# Mutating a minibinder against a thioesterase domain-containing protein

The target was a thioesterase domain-containing protein from Alphaproteobacteria.

Target sequence: MTDQLAGRLTEFGHRLDVRVYFEDTDFSGVVYHARYLHFLERGRTDYLRLHGIGHRELMDGAFGEPMAFAVRRMEIEFLAPARIDDVLTVETRTALLGGARVVLDQRILKGSKVLIEAKVKVAVISPEGKPRRMPPAVAERLQPAGAADAP

Starting binder sequence: GLRIIADVDDPSLAQRFAEAALYALDKARGRDRFKVPLDADGVADAEASPDHIELRAGDNTARIEF

Predicted complex (target, then binder):
């Protein structure tokens, strides 16, 4: 049952399917630009969950001190629109992993067509907004696929 | 295509600031400068020109390029 809502891990990293509903679109049936940001966030959240990193558990201190992921920078290219009833695929992967930050590459596709490209820089923070080092257990789970093959 | 870059000092604002910049796209018609609410807590200054829109609230910025 819950598996129908979850995305899946892939060679690229992670995929989550979303359907465009009427509420996501303007009068002409074209998806509002801001809705893509919500689709991208769902992809990031599901990516973390499939790696055993839930936002609630992170804030509750499951990995040590209470902490959260917070977006510091978004770069988003809107290449082509989606429309009502489209089924989209949100792809997410770790592009770069540092001590306190991670860069995620994301795409939104319709079939093989790329509609959105994004690069998202995420920091680890305390509940008060202070920088924190990423716990080793979290870092291990978020390693880029290429980094796992490195010496 | 349309491109957005959002860069924030306050990480609680990152997605809302990007969304505010995108909503400013509709509000910019016929205006060069205007205010965009971020939520109940704040307001961003918006500046529109023919090829971009820029929002600023302190050190937080977003830019939409056409």
């Amino acid at each position: 049952m819950t598996d129908q809502l979850a995305g899946r891990l892939t060679e690229f990293g992670h995929r989550l399917d979303v359907r465009v509903y009427f509420e996501d679109t303007d009068f002409s049936g074209v998806v509002y630009h801001a809705r893509y940001l919500h689709f991208l966030e769902r992809g990031r959240t599901d990516y973390l969950r499939l790696h055993g990193i839930g936002h609630r558990e992170l804030m509750d201190g499951a990995f040590g001190e209470p902490m959260a992921f917070a977006v510091r920078r978004m770069e988003i290219e809107f290449l082509a629109p989606a429309r009502i009833d489209d089924v989209l695929t949100v792809e997410t992967r770790t592009a770069l992993l540092g001590g306190a930050r991670v860069v995620l590459d994301q795409r939104i596709l319709k079939g093989s067509k790329v509609l959105i490209e994004a690069k998202v820089k995420v920091a680890v923070i305390s509940p008060e907004g202070k920088p924190r080092r990423m716990p080793p257990a979290v870092a291990e789970r978020l390693q880029p696929a290429g980094a796992a093959d490195a010496p | 295509g349309l491109r957005i870059i959002a860069d924030v000092d306050d990480p609680s604002l990152a997605q809302r600031f990007a969304e505010a910049a995108l909503y400013a796209l509709d509000k910019a018609r016929g205006r060069d400068r205007f205010k965009v609410p971020l939520d109940a807590d704040g307001v961003a200054d918006a500046e529109a020109s023919p090829d971009h829109i820029e929002l600023r609230a302190g050190d937080n910025t977003a830019r939409i390029e056409f």

All structures and outcomes described here were predicted by computation, and none was tested experimentally.

## I5V and L22V

Binder I5, in the first strand, lay against target E75, while L22, in the binder's helix, touched target H33, A34, L37 and F78. Shortening both to valine seemed to do nothing to predicted binding, and the starting design remained the parent, the best design so far. V5 kept its contact, but V22 reached only H33, suggesting that some packing there was dispensable.

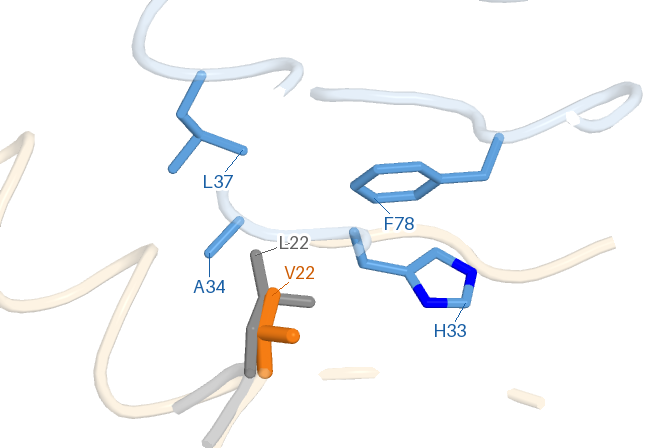
Binder L22V, with the old side chain gray, the new one orange, and target H33, A34, L37 and F78 blue. The close-ups each come from a single predicted structure, whose polar contacts are dashed; the discussion ignores those that don't recur across predictions.

## L2W, V8E and Q15N

Binder L2 touched target H33 and F78, V8 paired with target R72 through the backbone, and Q15 met target L37 and E41. Once all three were mutated, the binder was predicted to grip more loosely than the parent, which was kept. No reliable bound structure emerged, so the loss could not be traced to any one mutation.

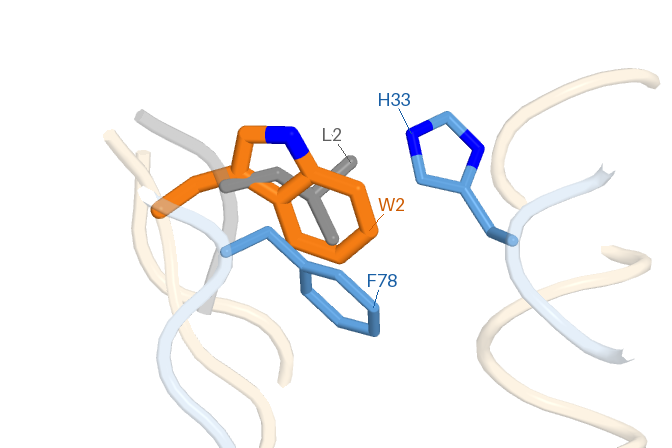
Binder L2W beside target H33 and F78.

## L2V and P11D

Binder L2 rested on target H33 and F78, and loop residue P11 on target A70 and I125. The computed verdict was a probable loss in affinity, and the parent stayed. The binder could not be placed with confidence. A shorter side chain at position 2 or a charge facing nonpolar neighbors at position 11 might have been responsible.

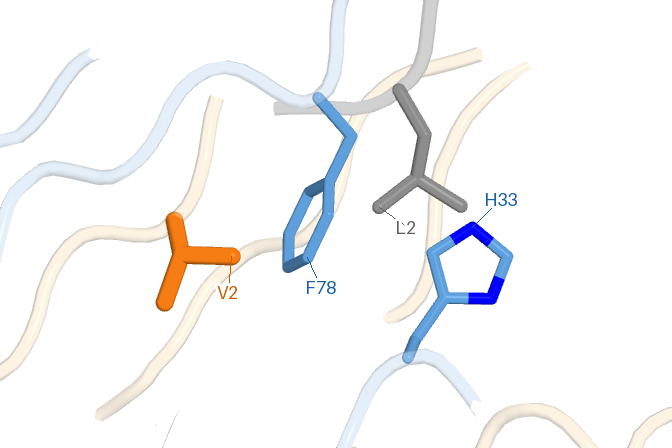
Binder L2V, laid onto the parent's pose, with target H33 and F78.

## V8G

Binder V8 leaned on target R72 and shared a backbone hydrogen bond with it. The change to glycine seemed to hurt predicted binding and was dropped. Its bound arrangement was uncertain, but valine favors strand conformations, whereas glycine is flexible and has no side chain to pack, so the end of the strand may have loosened.

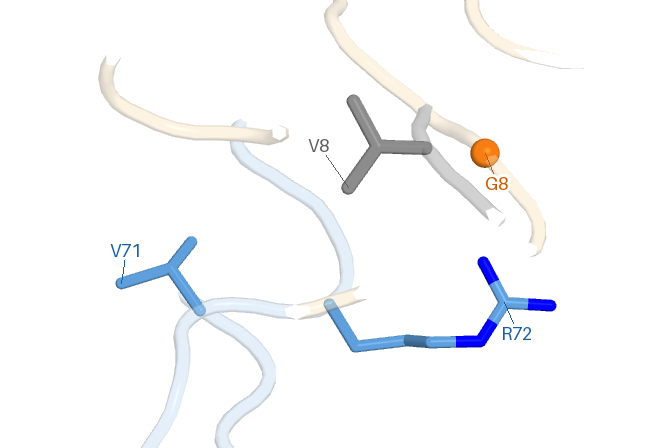
Binder V8G near target V71 and R72.

## L2F

Binder L2 sat against target H33 and F78, with a backbone hydrogen bond to the latter. With phenylalanine there, the binder was expected to hold the target more tightly, and this design became the parent. F2 preserved those contacts, although binder I4 lost its packing against target I76. A single aromatic ring probably complemented the target's histidine and phenylalanine rings better than leucine had.

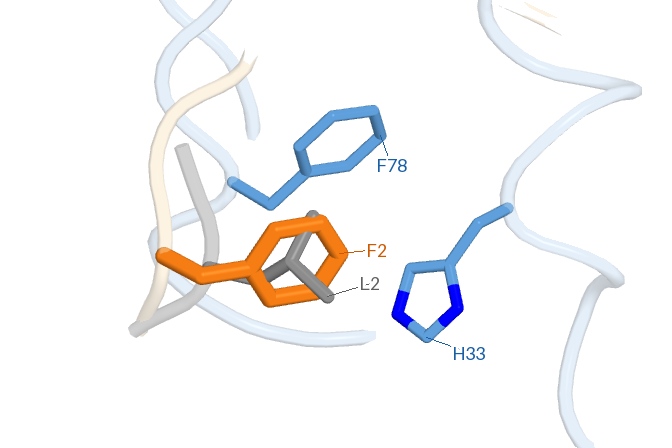
Binder L2F beside target H33 and F78.

## D7W, S12D and Q15Y

Binder D7 formed a salt bridge with target R73, S12 grazed target V71, and Q15 touched target L37. The prediction pointed to a large loss in affinity, so the parent was retained. No dependable complex was obtained. Removal of the salt bridge, the new charge and crowding by the aromatic rings were all possible causes.

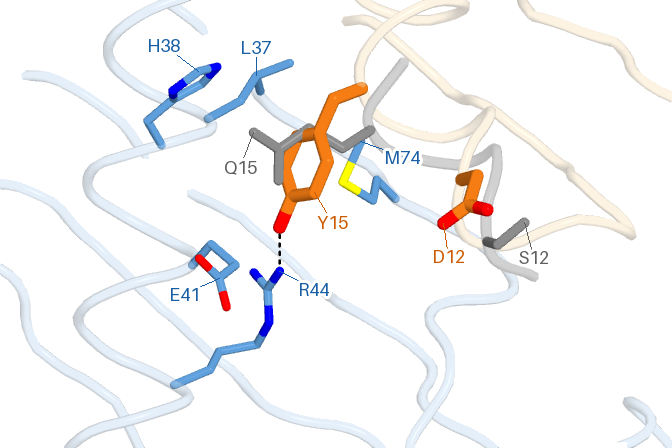
Binder Q15Y and S12D with target L37, H38, E41, R44 and M74.

## R31P

Binder R31 lay in a loop without lasting contact with the target. Proline seemed to make no difference to modelled binding and was not carried forward. It also stayed clear of the target, and the loop apparently tolerated its more restricted backbone.

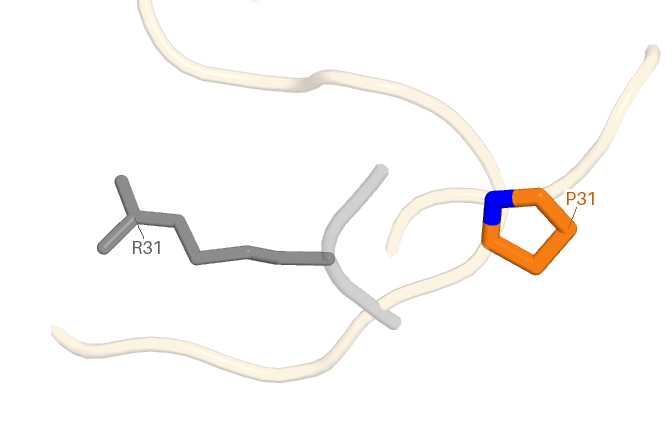
Binder R31P, with the parent laid onto the new pose and no target residue close enough to draw.

## F2Q and Q15R

Binder F2 lay against target H33 and F78, and Q15 against target L37. After both mutations, the predicted grip was looser, and the parent stood. Q2 kept the backbone bond to F78 and hydrogen-bonded to H33, but the ring packing was gone. R15 touched target L37 and H38 and formed a salt bridge with E41. These polar gains may not have repaid the lost packing, though neither mutation was tried alone.

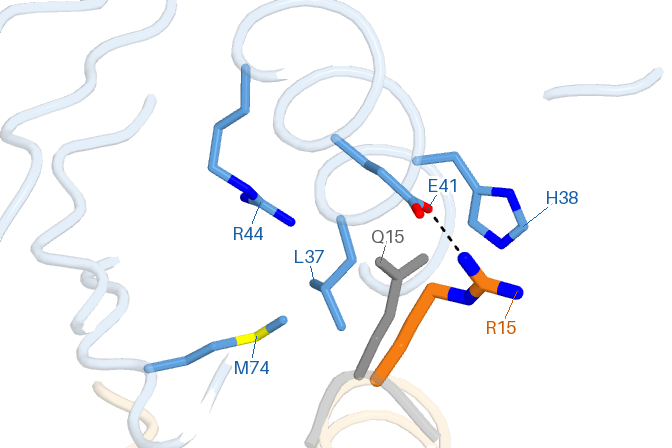
Binder Q15R with target L37, H38, E41, R44 and M74.

## R3A, V8A and A14L

Binder R3 formed a salt bridge with target E75 and touched E77, V8 paired with target R72, and A14 met target V71. The computed result was a probable drop in affinity, and the mutations were discarded. L14 spread across target V71 through M74, but A3 lost the salt bridge and A8 no longer held the target steadily. Losses along the strand plausibly outweighed any benefit from the leucine.

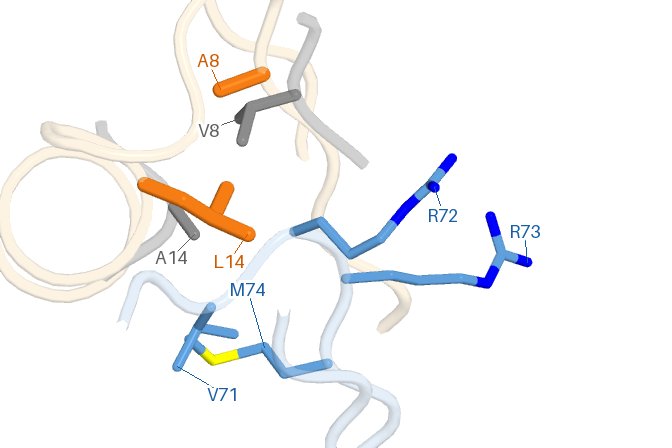
Binder A14L and V8A with target V71, R72, R73 and M74.

## A14S

Binder A14, just before the helix, rested on target V71. Serine seemed to help predicted binding, giving a new parent. S14 touched target A70 and hydrogen-bonded to the backbone of V71. Other contacts shifted: binder P11 moved from target A70 to G129, and binder R3 lost its salt bridge to target E75. The gain probably came from a small hydroxyl group satisfying a backbone partner with little added bulk.

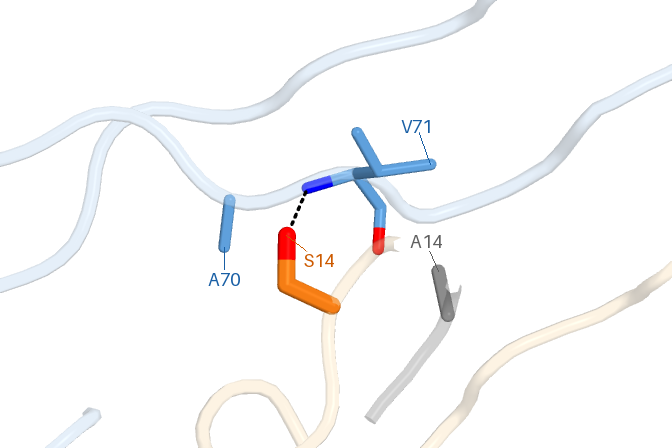
Binder A14S beside target A70 and V71.

## A18L

In the binder's helix, A18 only brushed target L37 and M74. Once it became leucine, the binder was predicted to hold on more loosely, so the parent was kept. L18 reached M74, but binder I4, P11 and S14 lost packing against target I76, G129 and A70, respectively. Despite some new contacts elsewhere, the larger side chain may have nudged the binder out of its best fit.

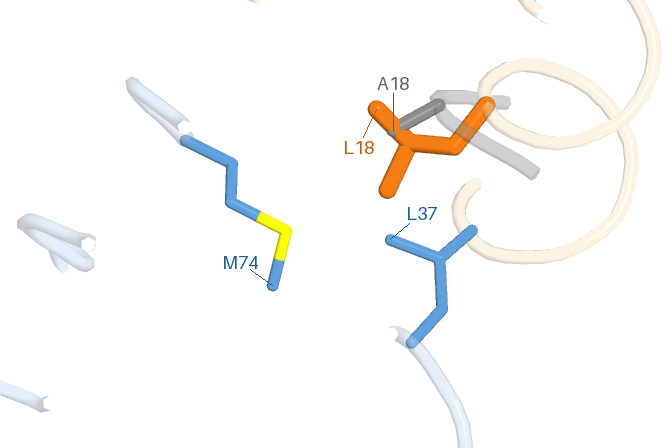
Binder A18L near target L37 and M74.

## I4L and I5T

Binder I4 packed against target I76 and paired with its backbone, while I5 touched target E75. The modelled outcome was a probable gain in affinity, and both mutations entered the parent. L4 kept the same contacts, T5 merely skimmed target R73, M74 and E75, and binder R3 regained its salt bridge to E75. Threonine, polar and comfortable in strands, may have suited this charged surface, but its effect could not be separated from the leucine's.

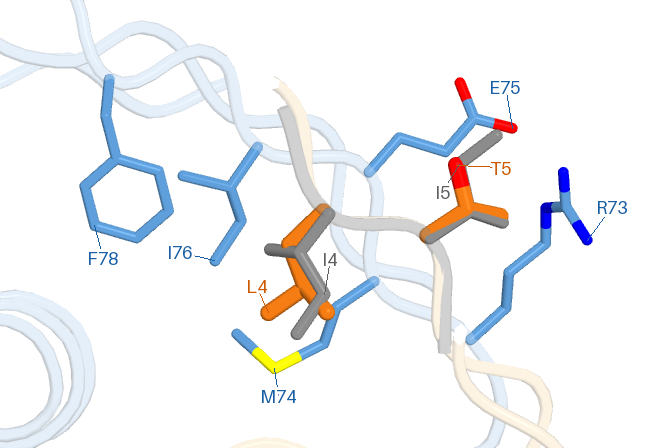
Binder I4L and I5T with target R73, M74, E75, I76 and F78.

## Q15M

Binder Q15 now hydrogen-bonded to target R44 and the backbone of L37, and lay against L37, E41 and V71. Methionine seemed to hurt computed binding and was rejected. M15 packed against target L37, E41 and M74 without those hydrogen bonds, while binder V8 and D9 lost contacts with target R72. The site apparently rewarded glutamine's amide, which can both donate and accept hydrogen bonds.

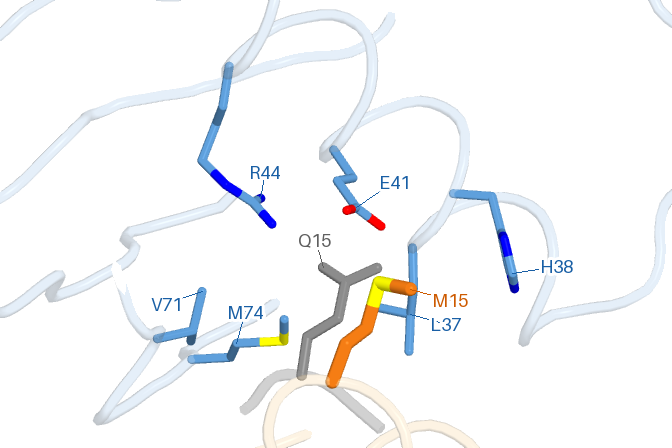
Binder Q15M with target L37, H38, E41, R44, V71 and M74.

## R3D, Q15K and L22E

Binder R3 formed salt bridges with target E75 and E77, Q15 hydrogen-bonded to target L37 and R44, and L22 nestled among target H33, A34, L37 and F78. With these mutations, the expected grip was far looser than the parent's, and none was kept. The binding mode was unresolved, but each mutation was suspect: D3 would face like charges, K15 would approach R44, and E22 would bring charge into a largely nonpolar patch.

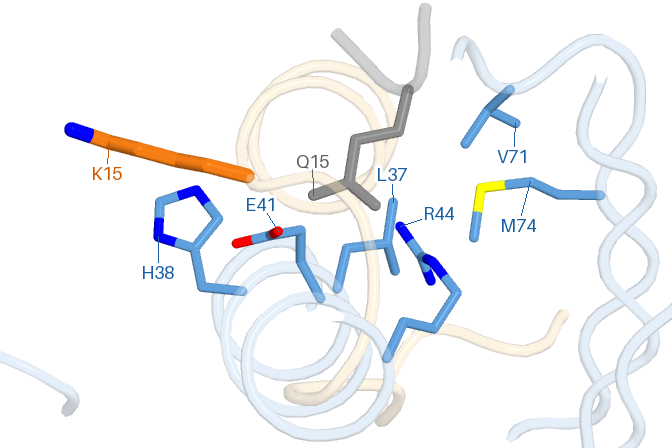
Binder Q15K, laid onto the parent's pose, with target L37, H38, E41, R44, V71 and M74.

## L13I

Binder L13 occupied a loop and made no persistent target contact. Isoleucine seemed to hurt predicted binding severely, and the parent stayed. I13 also kept off the target, yet binder S14 lost its hydrogen bond to target V71, and binder V8 its packing against target R72. Branching next to the backbone may have distorted the loop that positioned them.

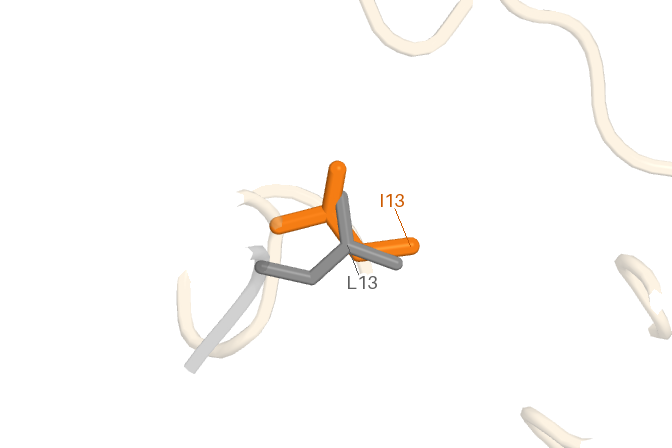
Binder L13I, with no target residue close enough to draw.

## L25Y and K27Q

In the binder's helix, L25 lightly touched target H33, and K27 had no regular target partner. Once both were replaced, the binder was predicted to grip far more loosely, so the parent was retained. The new residues engaged the target no more than the old, while binder V8 and D9 lost interactions with target R72. The local contacts did not explain this distant effect.

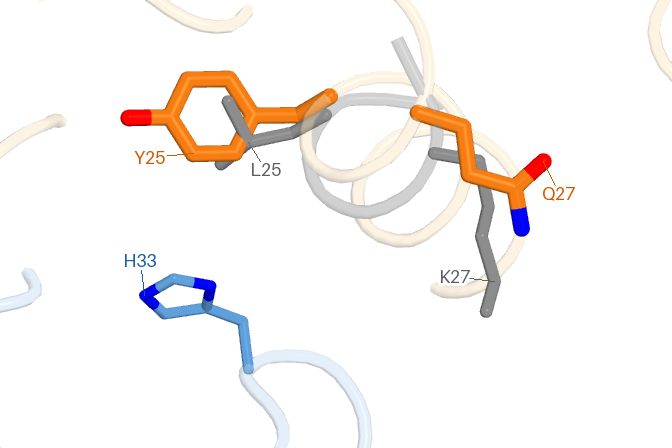
Binder L25Y and K27Q with target H33.

## D39N, V43T and T61V

Binder D39, V43 and T61 lay in the second, third and fifth strands, none in sustained contact with the target. The prediction indicated a probable gain in affinity, and all three mutations were kept. The new residues likewise stayed off the interface, while binder D7 lost packing against target R73 and binder D9 a salt bridge to target R72. The contacts did not account for the improvement.

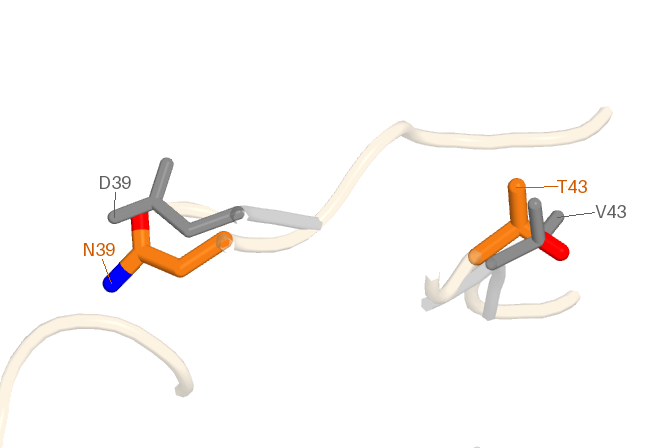
Binder D39N and V43T, with no target residue close enough to draw.

## L2F, I4L, I5T, A14S, D39N, V43T and T61V together

The best design overall carried these seven mutations. It was predicted to bind far better than the starting design, and its interface was modelled with confidence.

Final binder sequence: GFRLTADVDDPSLSQRFAEAALYALDKARGRDRFKVPLNADGTADAEASPDHIELRAGDNVARIEF

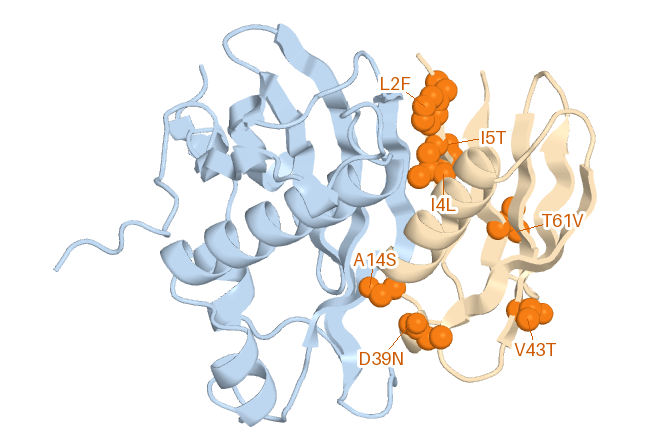
The whole final complex, with the target pale blue, the binder pale orange, and side chains that differ from the start as orange spheres.

The predictions favored a binder strand whose positions 2, 4, 6 and 8 paired with the backbone of target F78, I76, M74 and R72. The preferred side chains were phenylalanine at 2, against target H33 and F78, an aliphatic residue at 4, and valine at 8. Between them, binder R3 complemented the charges of target E75 and E77, and binder D7 that of target R73.

In the binder's loop and helix, the predictions favored serine at 14 and glutamine at 15, both hydrogen-bonding to the target's backbone, and alanine over leucine at 18. The best design also kept proline at 11, against target I125, and a nonpolar residue at 22. The changes to avoid were glycine at 8, methionine at 15, isoleucine at 13 despite its lack of target contact, and, on the weaker evidence of combined mutations, acidic residues at 3, 11 or 22.